The binder covers a patch on a Sphingomonas DUF3168 domain-containing protein where the end of one helix and the loop after it lie beside a second helix. The middle of the patch is largely nonpolar, with charged side chains around the rim.

Target sequence: MIEAKLTSLLRTVCPSVFPVNAPQGVKAPFVIYSRVSTTRLRDFDGPTGNAMPTFRVDVYALDFDLARSLASSIRKKLDGYSDDTLDDCQLVNEQDLSDLTNNVALTRINLEFKVSHKE

Starting binder, a 68-residue minibinder: SREVEEMRAQYIAWAEGNIEAFEKEYGDKEGIDRLRKALDELKNGKFKTERELVKVMKKVLEILDAYN

Predicted complex (target, then binder):
Amino acid sequence: MIEAKLTSLLRTVCPSVFPVNAPQGVKAPFVIYSRVSTTRLRDFDGPTGNAMPTFRVDVYALDFDLARSLASSIRKKLDGYSDDTLDDCQLVNEQDLSDLTNNVALTRINLEFKVSHKE
Amino acid sequence: SREVEEMRAQYIAWAEGNIEAFEKEYGDKEGIDRLRKALDELKNGKFKTERELVKVMKKVLEILDAYN
Repeated sequence: MIEAKLTSLLRTVCPSVFPVNAPQGVKAPFVIYSRVSTTRLRDFDGPTGNAMPTFRVDVYALDFDLARSLASSIRKKLDGYSDDTLDDCQLVNEQDLSDLTNNVALTRINLEFKVSHKE
Repeated sequence: SREVEEMRAQYIAWAEGNIEAFEKEYGDKEGIDRLRKALDELKNGKFKTERELVKVMKKVLEILDAYN
């Protein structure tokens, strides 16, 4: 449910969006997302039914300026986003990385979003 | 190649969706004309590499960014 909404939002920014792993043969640029943890909220009476999954969103591009532009667009689209499905989407980390393989540098920018929703 | 043609098809659909959203949000004729020219490049151009497609993607992103 929330993964489908996240996919939809990311695809307005980049046409190539995949969960967990890119299919073999997919060319940059592309975006990978995955759930990396979930906090379920509790009170004195037990679970509240609210959850706060954290999603990793990775932008891959051959060109650093393109990767940065895509990451900026993702941040603008997602940070602070809410609707009927998501109570809140909060950027909690952003980090520039690179995946150098042999002679080709593939820029990777990692964004982490904490998403709040009712289960 | 097959991969490049699949990527081109994805870029066309992506550009069409962004033009629709741009029309709803801004409605600016000059911006729409620029976006449609980029879409025409994707539809009518010949692309041997993904880098050629990315150049057109960058044009679309630059146009959209000018209105943010």

All the structures and outcomes described here are computed, and none has been measured at the bench.

On the target, the site takes in T12 through S16, the K27–P29 loop, and the stretch from D63 to K77. The binder meets it with helices 1 and 3. From helix 1, Q10 hydrogen-bonds to target S16, Y11 rests on P15, and W14 and N18 hydrogen-bond to the target backbone around T12. From helix 3, M57 lies against target C14, P29 and L70, while K58 and D65 form salt bridges with target D63 and K76, respectively. Each mutant is built on, and compared with, the best binder so far, which I call the working design.

## Mutant 1: E50S and K58E

Both mutations fall in binder helix 3, where E50 leans on target K27, and K58 pairs with target D63 while lying against L66. The result is a large predicted loss, and the starting design stays. The mutant has no reliable bound structure. Placing a glutamate opposite D63 could turn attraction into repulsion, but the shortening of E50 may also contribute.

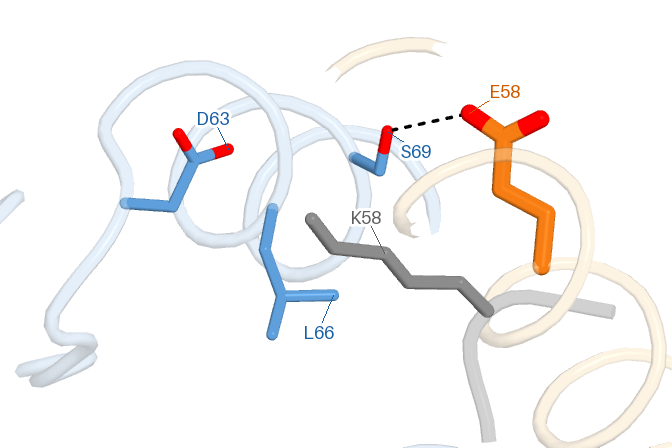
K58E near target D63, L66 and S69, with the old side chain in gray, the new one in orange and target residues in blue. Each close-up shows one of several predicted models, with close polar atoms joined by dashes; only those that persist from model to model count as bonds in the text.

## Mutant 2: Y11F

Y11, in binder helix 1, rests on target P15, and phenylalanine removes only its hydroxyl. Predicted binding is much weaker, so tyrosine is kept. No dependable binding mode emerges. The ring alone seems insufficient, although no hydrogen bond from the hydroxyl to the target is apparent to explain why.

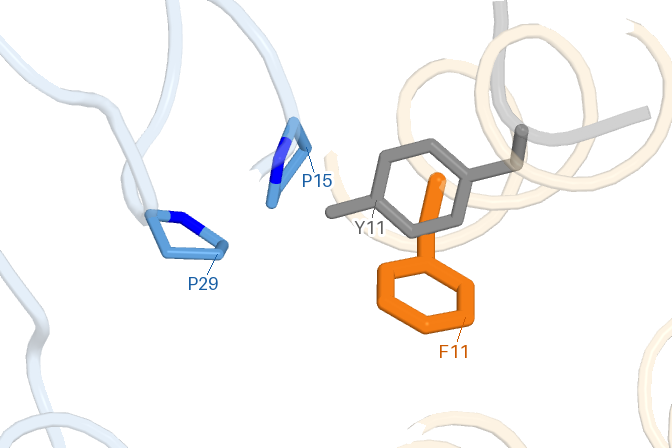
Y11F with target P15 and P29.

## Mutant 3: M7E and E50D

M7, in helix 1, grazes target K27, A28 and P29, and E50 contacts K27 from helix 3. The pair is predicted to be strongly deleterious and is dropped. The binder cannot be placed with confidence. A carboxylate at position 7 may sit poorly against the loop's backbone carbonyls, or the shorter aspartate may fall short of K27; the two effects cannot be separated.

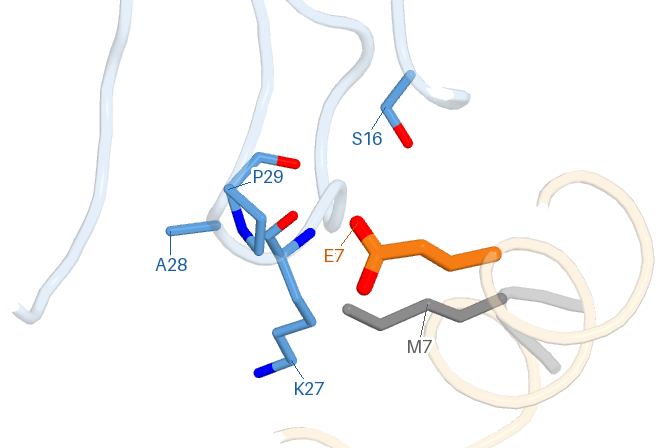
M7E, laid onto the earlier design's pose, with target S16, K27, A28 and P29.

## Mutant 4: G45S and V54A

G45 lies in a binder loop with no lasting target contact, while V54, in helix 3, sits against target P29. Together the mutations give a predicted gain, and this becomes the working design. S45 also stays clear of the target, and A54 just brushes L66. The smaller side chain may let helix 3 settle more comfortably, or serine may restrain the loop, but neither is tested alone.

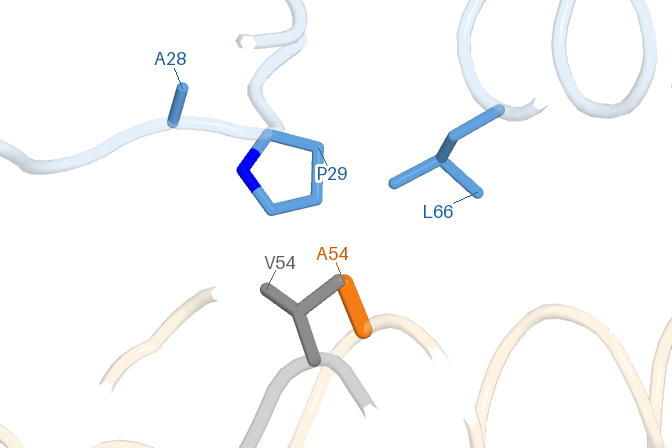
V54A with target A28, P29 and L66.

## Mutant 5: Y11F

The tyrosine on target P15 is again replaced by phenylalanine, now alongside S45 and A54. This brings a large predicted loss and is not adopted. The complex is once more poorly defined, suggesting that the extra room at position 54 does not relieve the need for the hydroxyl.

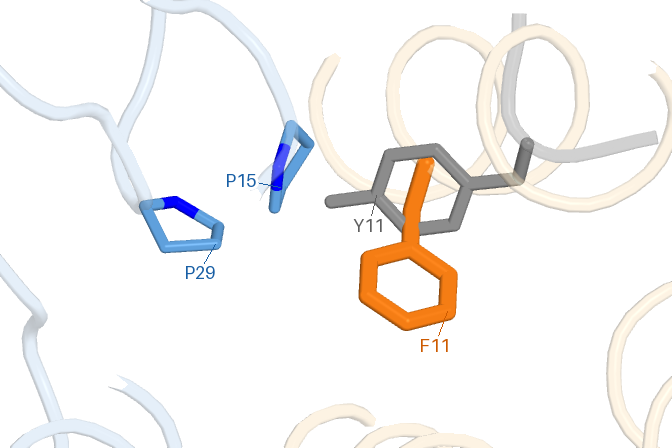
Y11F beside target P15 and P29.

## Mutant 6: E50F and L61K

In helix 3, E50 touches target K27 and L61 lies against target L70. Predicted binding is far weaker with both changed, and the working design stands. There is no trustworthy complex to inspect. Lysine would bring a charge into a nonpolar contact, and phenylalanine would remove an acid beside K27; either could be costly.

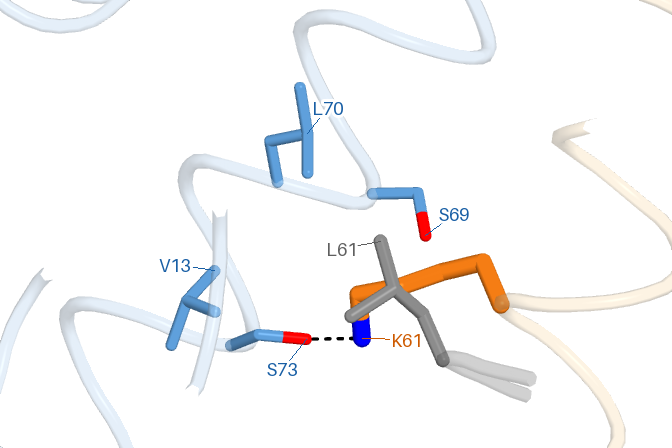
L61K with target V13, S69, L70 and S73.

## Mutant 7: L64I

L64, late in helix 3, makes no persistent contact with the target. Exchanging it for its isomer is predicted to be strongly deleterious, so leucine remains. The mutant finds no convincing placement, which the contacts do not explain. Isoleucine branches close to the backbone and suits helices less well, so it may disturb the binder's own packing.

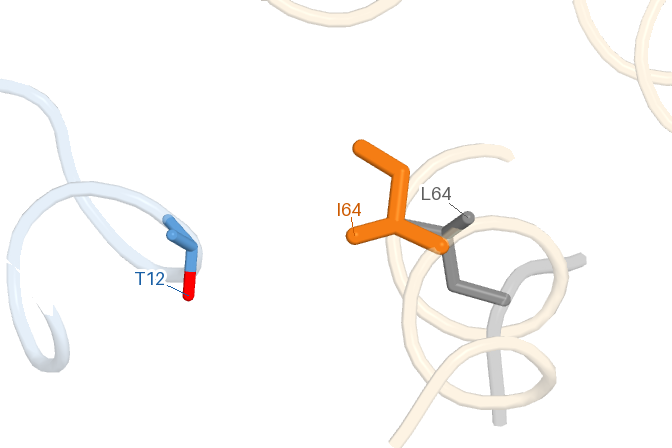
L64I with target T12.

## Mutant 8: Y11K

Here the ring that covers target P15 gives way to a flexible, charged side chain. The predicted loss is large, and Y11 stays. No reliable complex forms in the model. Lysine lacks the flat face that stacks well on proline, and taken with Y11F, this suggests that the position needs both ring and hydroxyl.

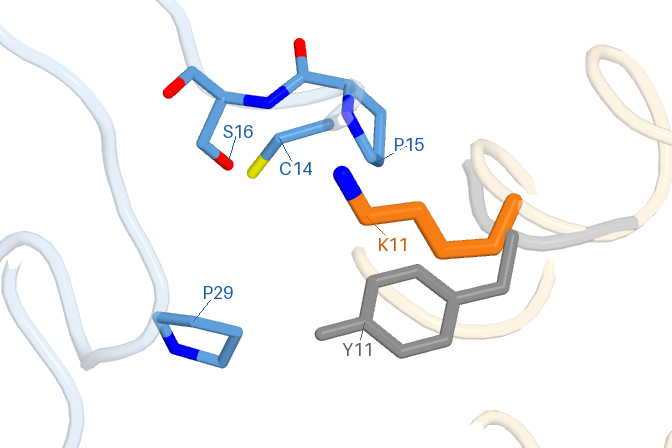
Y11K, overlaid on the earlier design's pose, with target C14, P15, S16 and P29.

## Mutant 9: E23K

E23 sits toward the end of helix 1, without steady contact with the target. Reversing its charge is predicted to be beneficial, and K23 joins the working design. The lysine does not engage the target either, so any reason is indirect. It may ease repulsion among nearby binder glutamates, or suit the helix's C-terminal end, where positive charge is generally favorable.

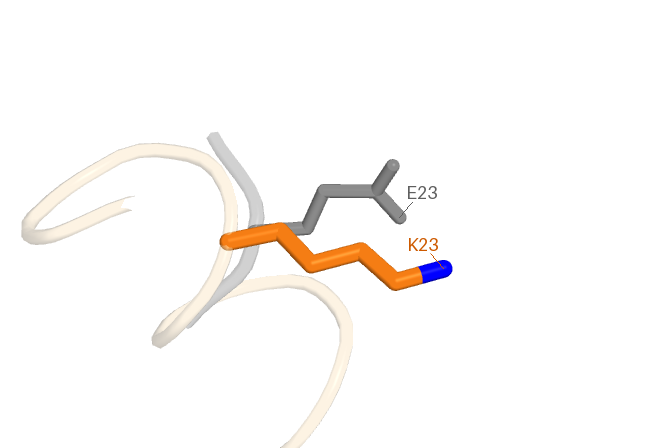
E23K, with no target residue close enough to be drawn.

## Mutant 10: M7Q and Y11F

These positions are a turn apart in helix 1, with M7 now lying against target K27 and Y11 against P15. Changing both makes predicted binding much weaker, and neither is carried forward. The binder's placement is uncertain. Y11F did as much alone in earlier backgrounds, so this says little about glutamine.

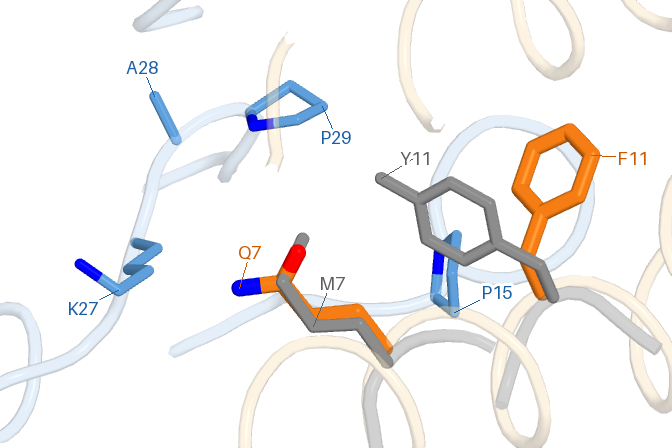
M7Q and Y11F, laid onto the earlier design's pose, with target P15, K27, A28 and P29.

## Mutant 11: Y11F and L64I

This mutant alters Y11, on target P15, together with L64, which has no stable target partner. A large predicted loss follows, leaving the working design unchanged. Again there is no well-defined complex. Each mutation was damaging separately, and there is no sign that one compensates for the other.

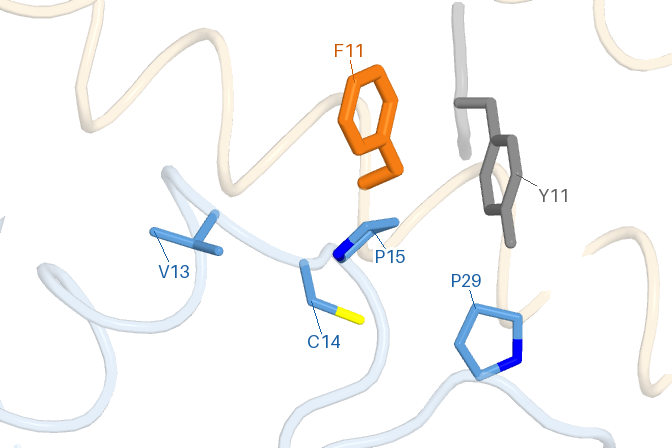
Y11F, placed on the earlier design's pose, with target V13, C14, P15 and P29.

## Mutant 12: Y11F

The ring over target P15 loses its hydroxyl, this time as the only change to the design carrying K23. The mutation is predicted to be strongly deleterious and is discarded. The binding mode is again unresolved. The same result in three backgrounds points to a real preference in the model, perhaps because the hydroxyl helps hold the ring in position.

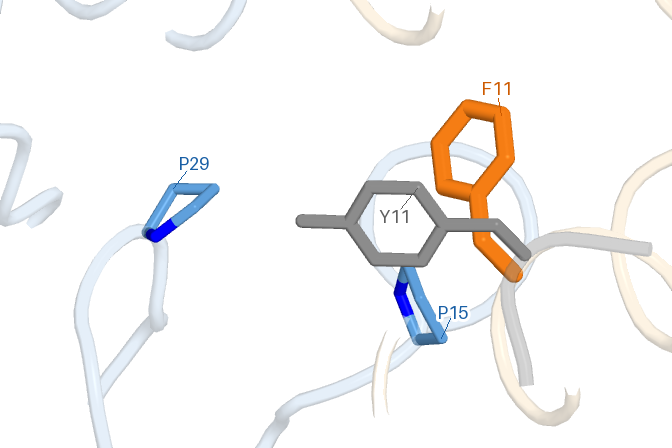
Y11F, overlaid on the earlier design's pose, near target P15 and P29.

## Mutant 13: M7Q

M7, resting on target K27, is replaced by a polar residue of similar length. Predicted binding is far weaker, so methionine stays. With no credible bound structure, the cause is unclear. In this background, the amide apparently does not make up for the methionine's packing.

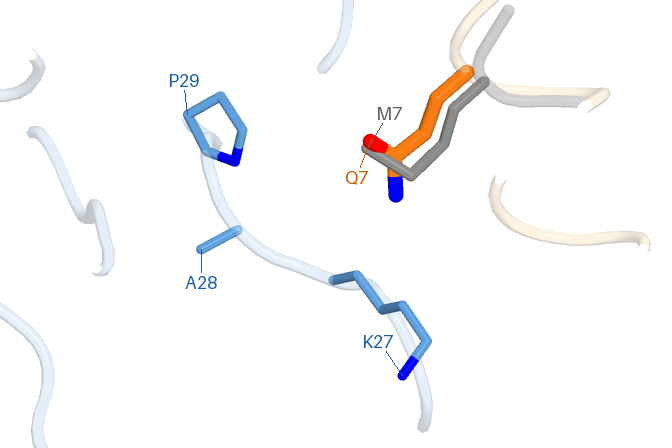
M7Q, laid onto the earlier design's pose, with target K27, A28 and P29.

## Mutant 14: I32T

I32 belongs to helix 2 and has no regular contact with the target. Threonine is predicted to be neutral, and the working design keeps isoleucine. T32 is equally uninvolved in the interface, and the fold seems to tolerate a smaller, more polar residue here.

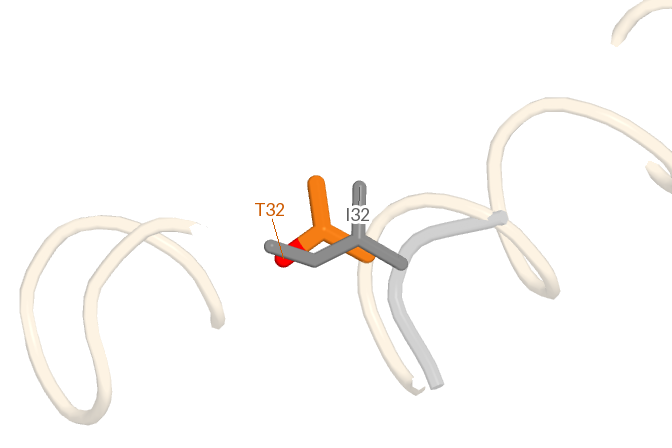
I32T, with no target residue near enough to be shown.

## Mutant 15: V4I and M7Q

V4, near the start of helix 1, has no sustained target contact, and M7 lies against target K27. The pair produces a large predicted loss and is set aside.

This time there is a complex to examine. I4 stays off the target, while Q7 hydrogen-bonds to the backbone of target A28. Binder D65 gains packing against target K76, but M57 leaves P15, and K58 loses the salt bridge it has been making with the target's own D65. The new hydrogen bond may not repay those losses along helix 3.

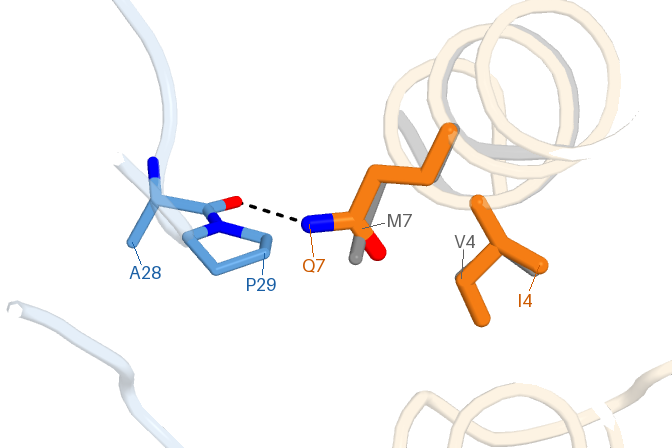
M7Q and V4I with target A28 and P29, the old binder laid onto the new pose.

## Mutant 16: N68W

N68, the binder's last residue, only skims target K76. Tryptophan there gives a predicted gain and enters the working design.

W68 packs against target T12, V13, S73, K76 and K77, bridging the two helices of the site. Its broad ring probably helps by covering the valine and the aliphatic stems of the lysines, a surface asparagine leaves largely unused. Elsewhere, binder W14 gains a hydrogen bond to the backbone of target R11, M57 gains contact with L70, and K58 with L66. The M57 contact with P15 and the K58 salt bridge to target D65 are lost.

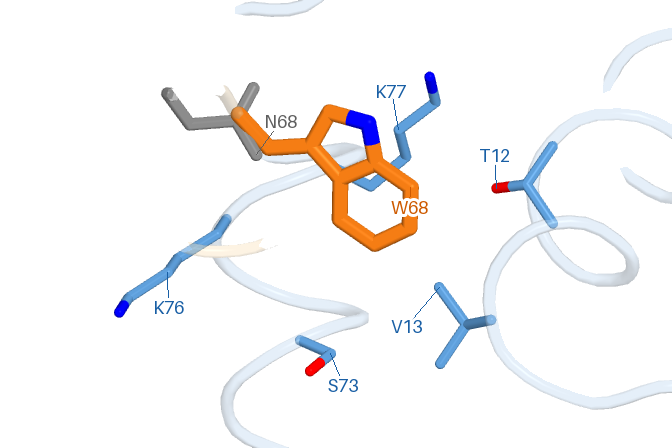
N68W with target T12, V13, S73, K76 and K77, the old binder laid onto the new pose.

## Mutant 17: V4I and M7Q

The same pair is now made in the presence of W68. In this background V4 still has no steady target contact, and M7 only grazes target K27, A28 and P29. Predicted binding is stronger, and both mutations are kept.

Q7 again hydrogen-bonds to the backbone of target A28, with I4 away from the interface. Binder K58 gains packing on target S69, and L61 on S73, while W14 gives up packing on T12, and M57 on C14 and P29. A plausible reading is that W68 has already shifted the binder, leaving methionine little to lose and making the hydrogen bond worthwhile. The share due to I4 remains unknown.

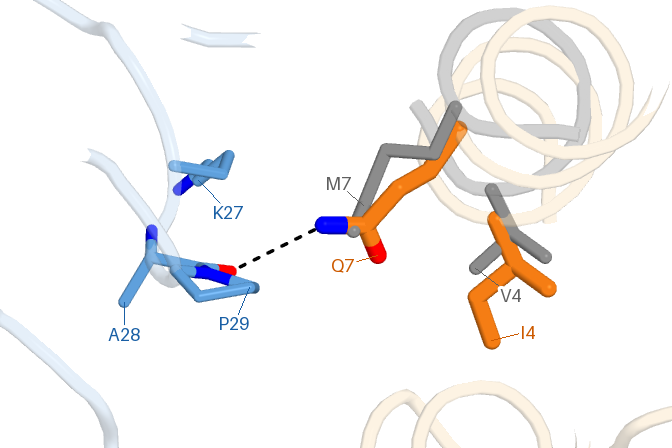
M7Q and V4I with target K27, A28 and P29.

## The final design

Mutant 17 is the best overall, carrying V4I, M7Q, E23K, G45S, V54A and N68W. Its predicted binding is much stronger than that of the starting design, and its interface is modelled with confidence.

Final sequence: SREIEEQRAQYIAWAEGNIEAFKKEYGDKEGIDRLRKALDELKNSKFKTERELAKVMKKVLEILDAYW

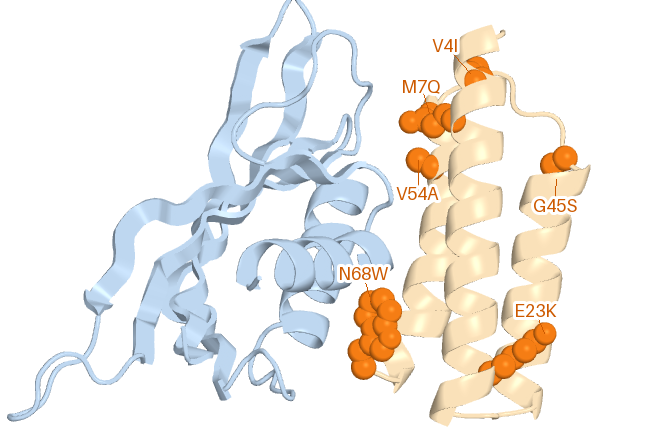
The whole final complex, with the target in pale blue, the binder in pale orange and side chains that differ from the start as orange spheres.

## What this target wants

The predictions favor aromatic side chains over the target's T12–P15 segment: tyrosine specifically at binder position 11, W14 against V13 and P15, and tryptophan at 68 reaching from T12 and V13 across to K76 and K77. Around them, amides supply hydrogen bonds, from binder Q10 to target S16 and from N18 to the T12 backbone. Q7 adds one to the A28 backbone, but is favored only in the design that also has I4 and W68.

Along helix 3, the favored design keeps nonpolar L61 against target V13, L70 and S73, the long stem of K58 against L66 and S69, and an acid at binder position 65 to meet S73 and K76. It also carries a small residue at 54, tested only together with S45, and a lysine at 23, away from the interface.

The predictions argue against phenylalanine or lysine at binder position 11 and isoleucine at 64. Glutamate at 7 or 58, lysine at 61 and replacements for E50 are also best avoided, though each was seen only alongside another mutation.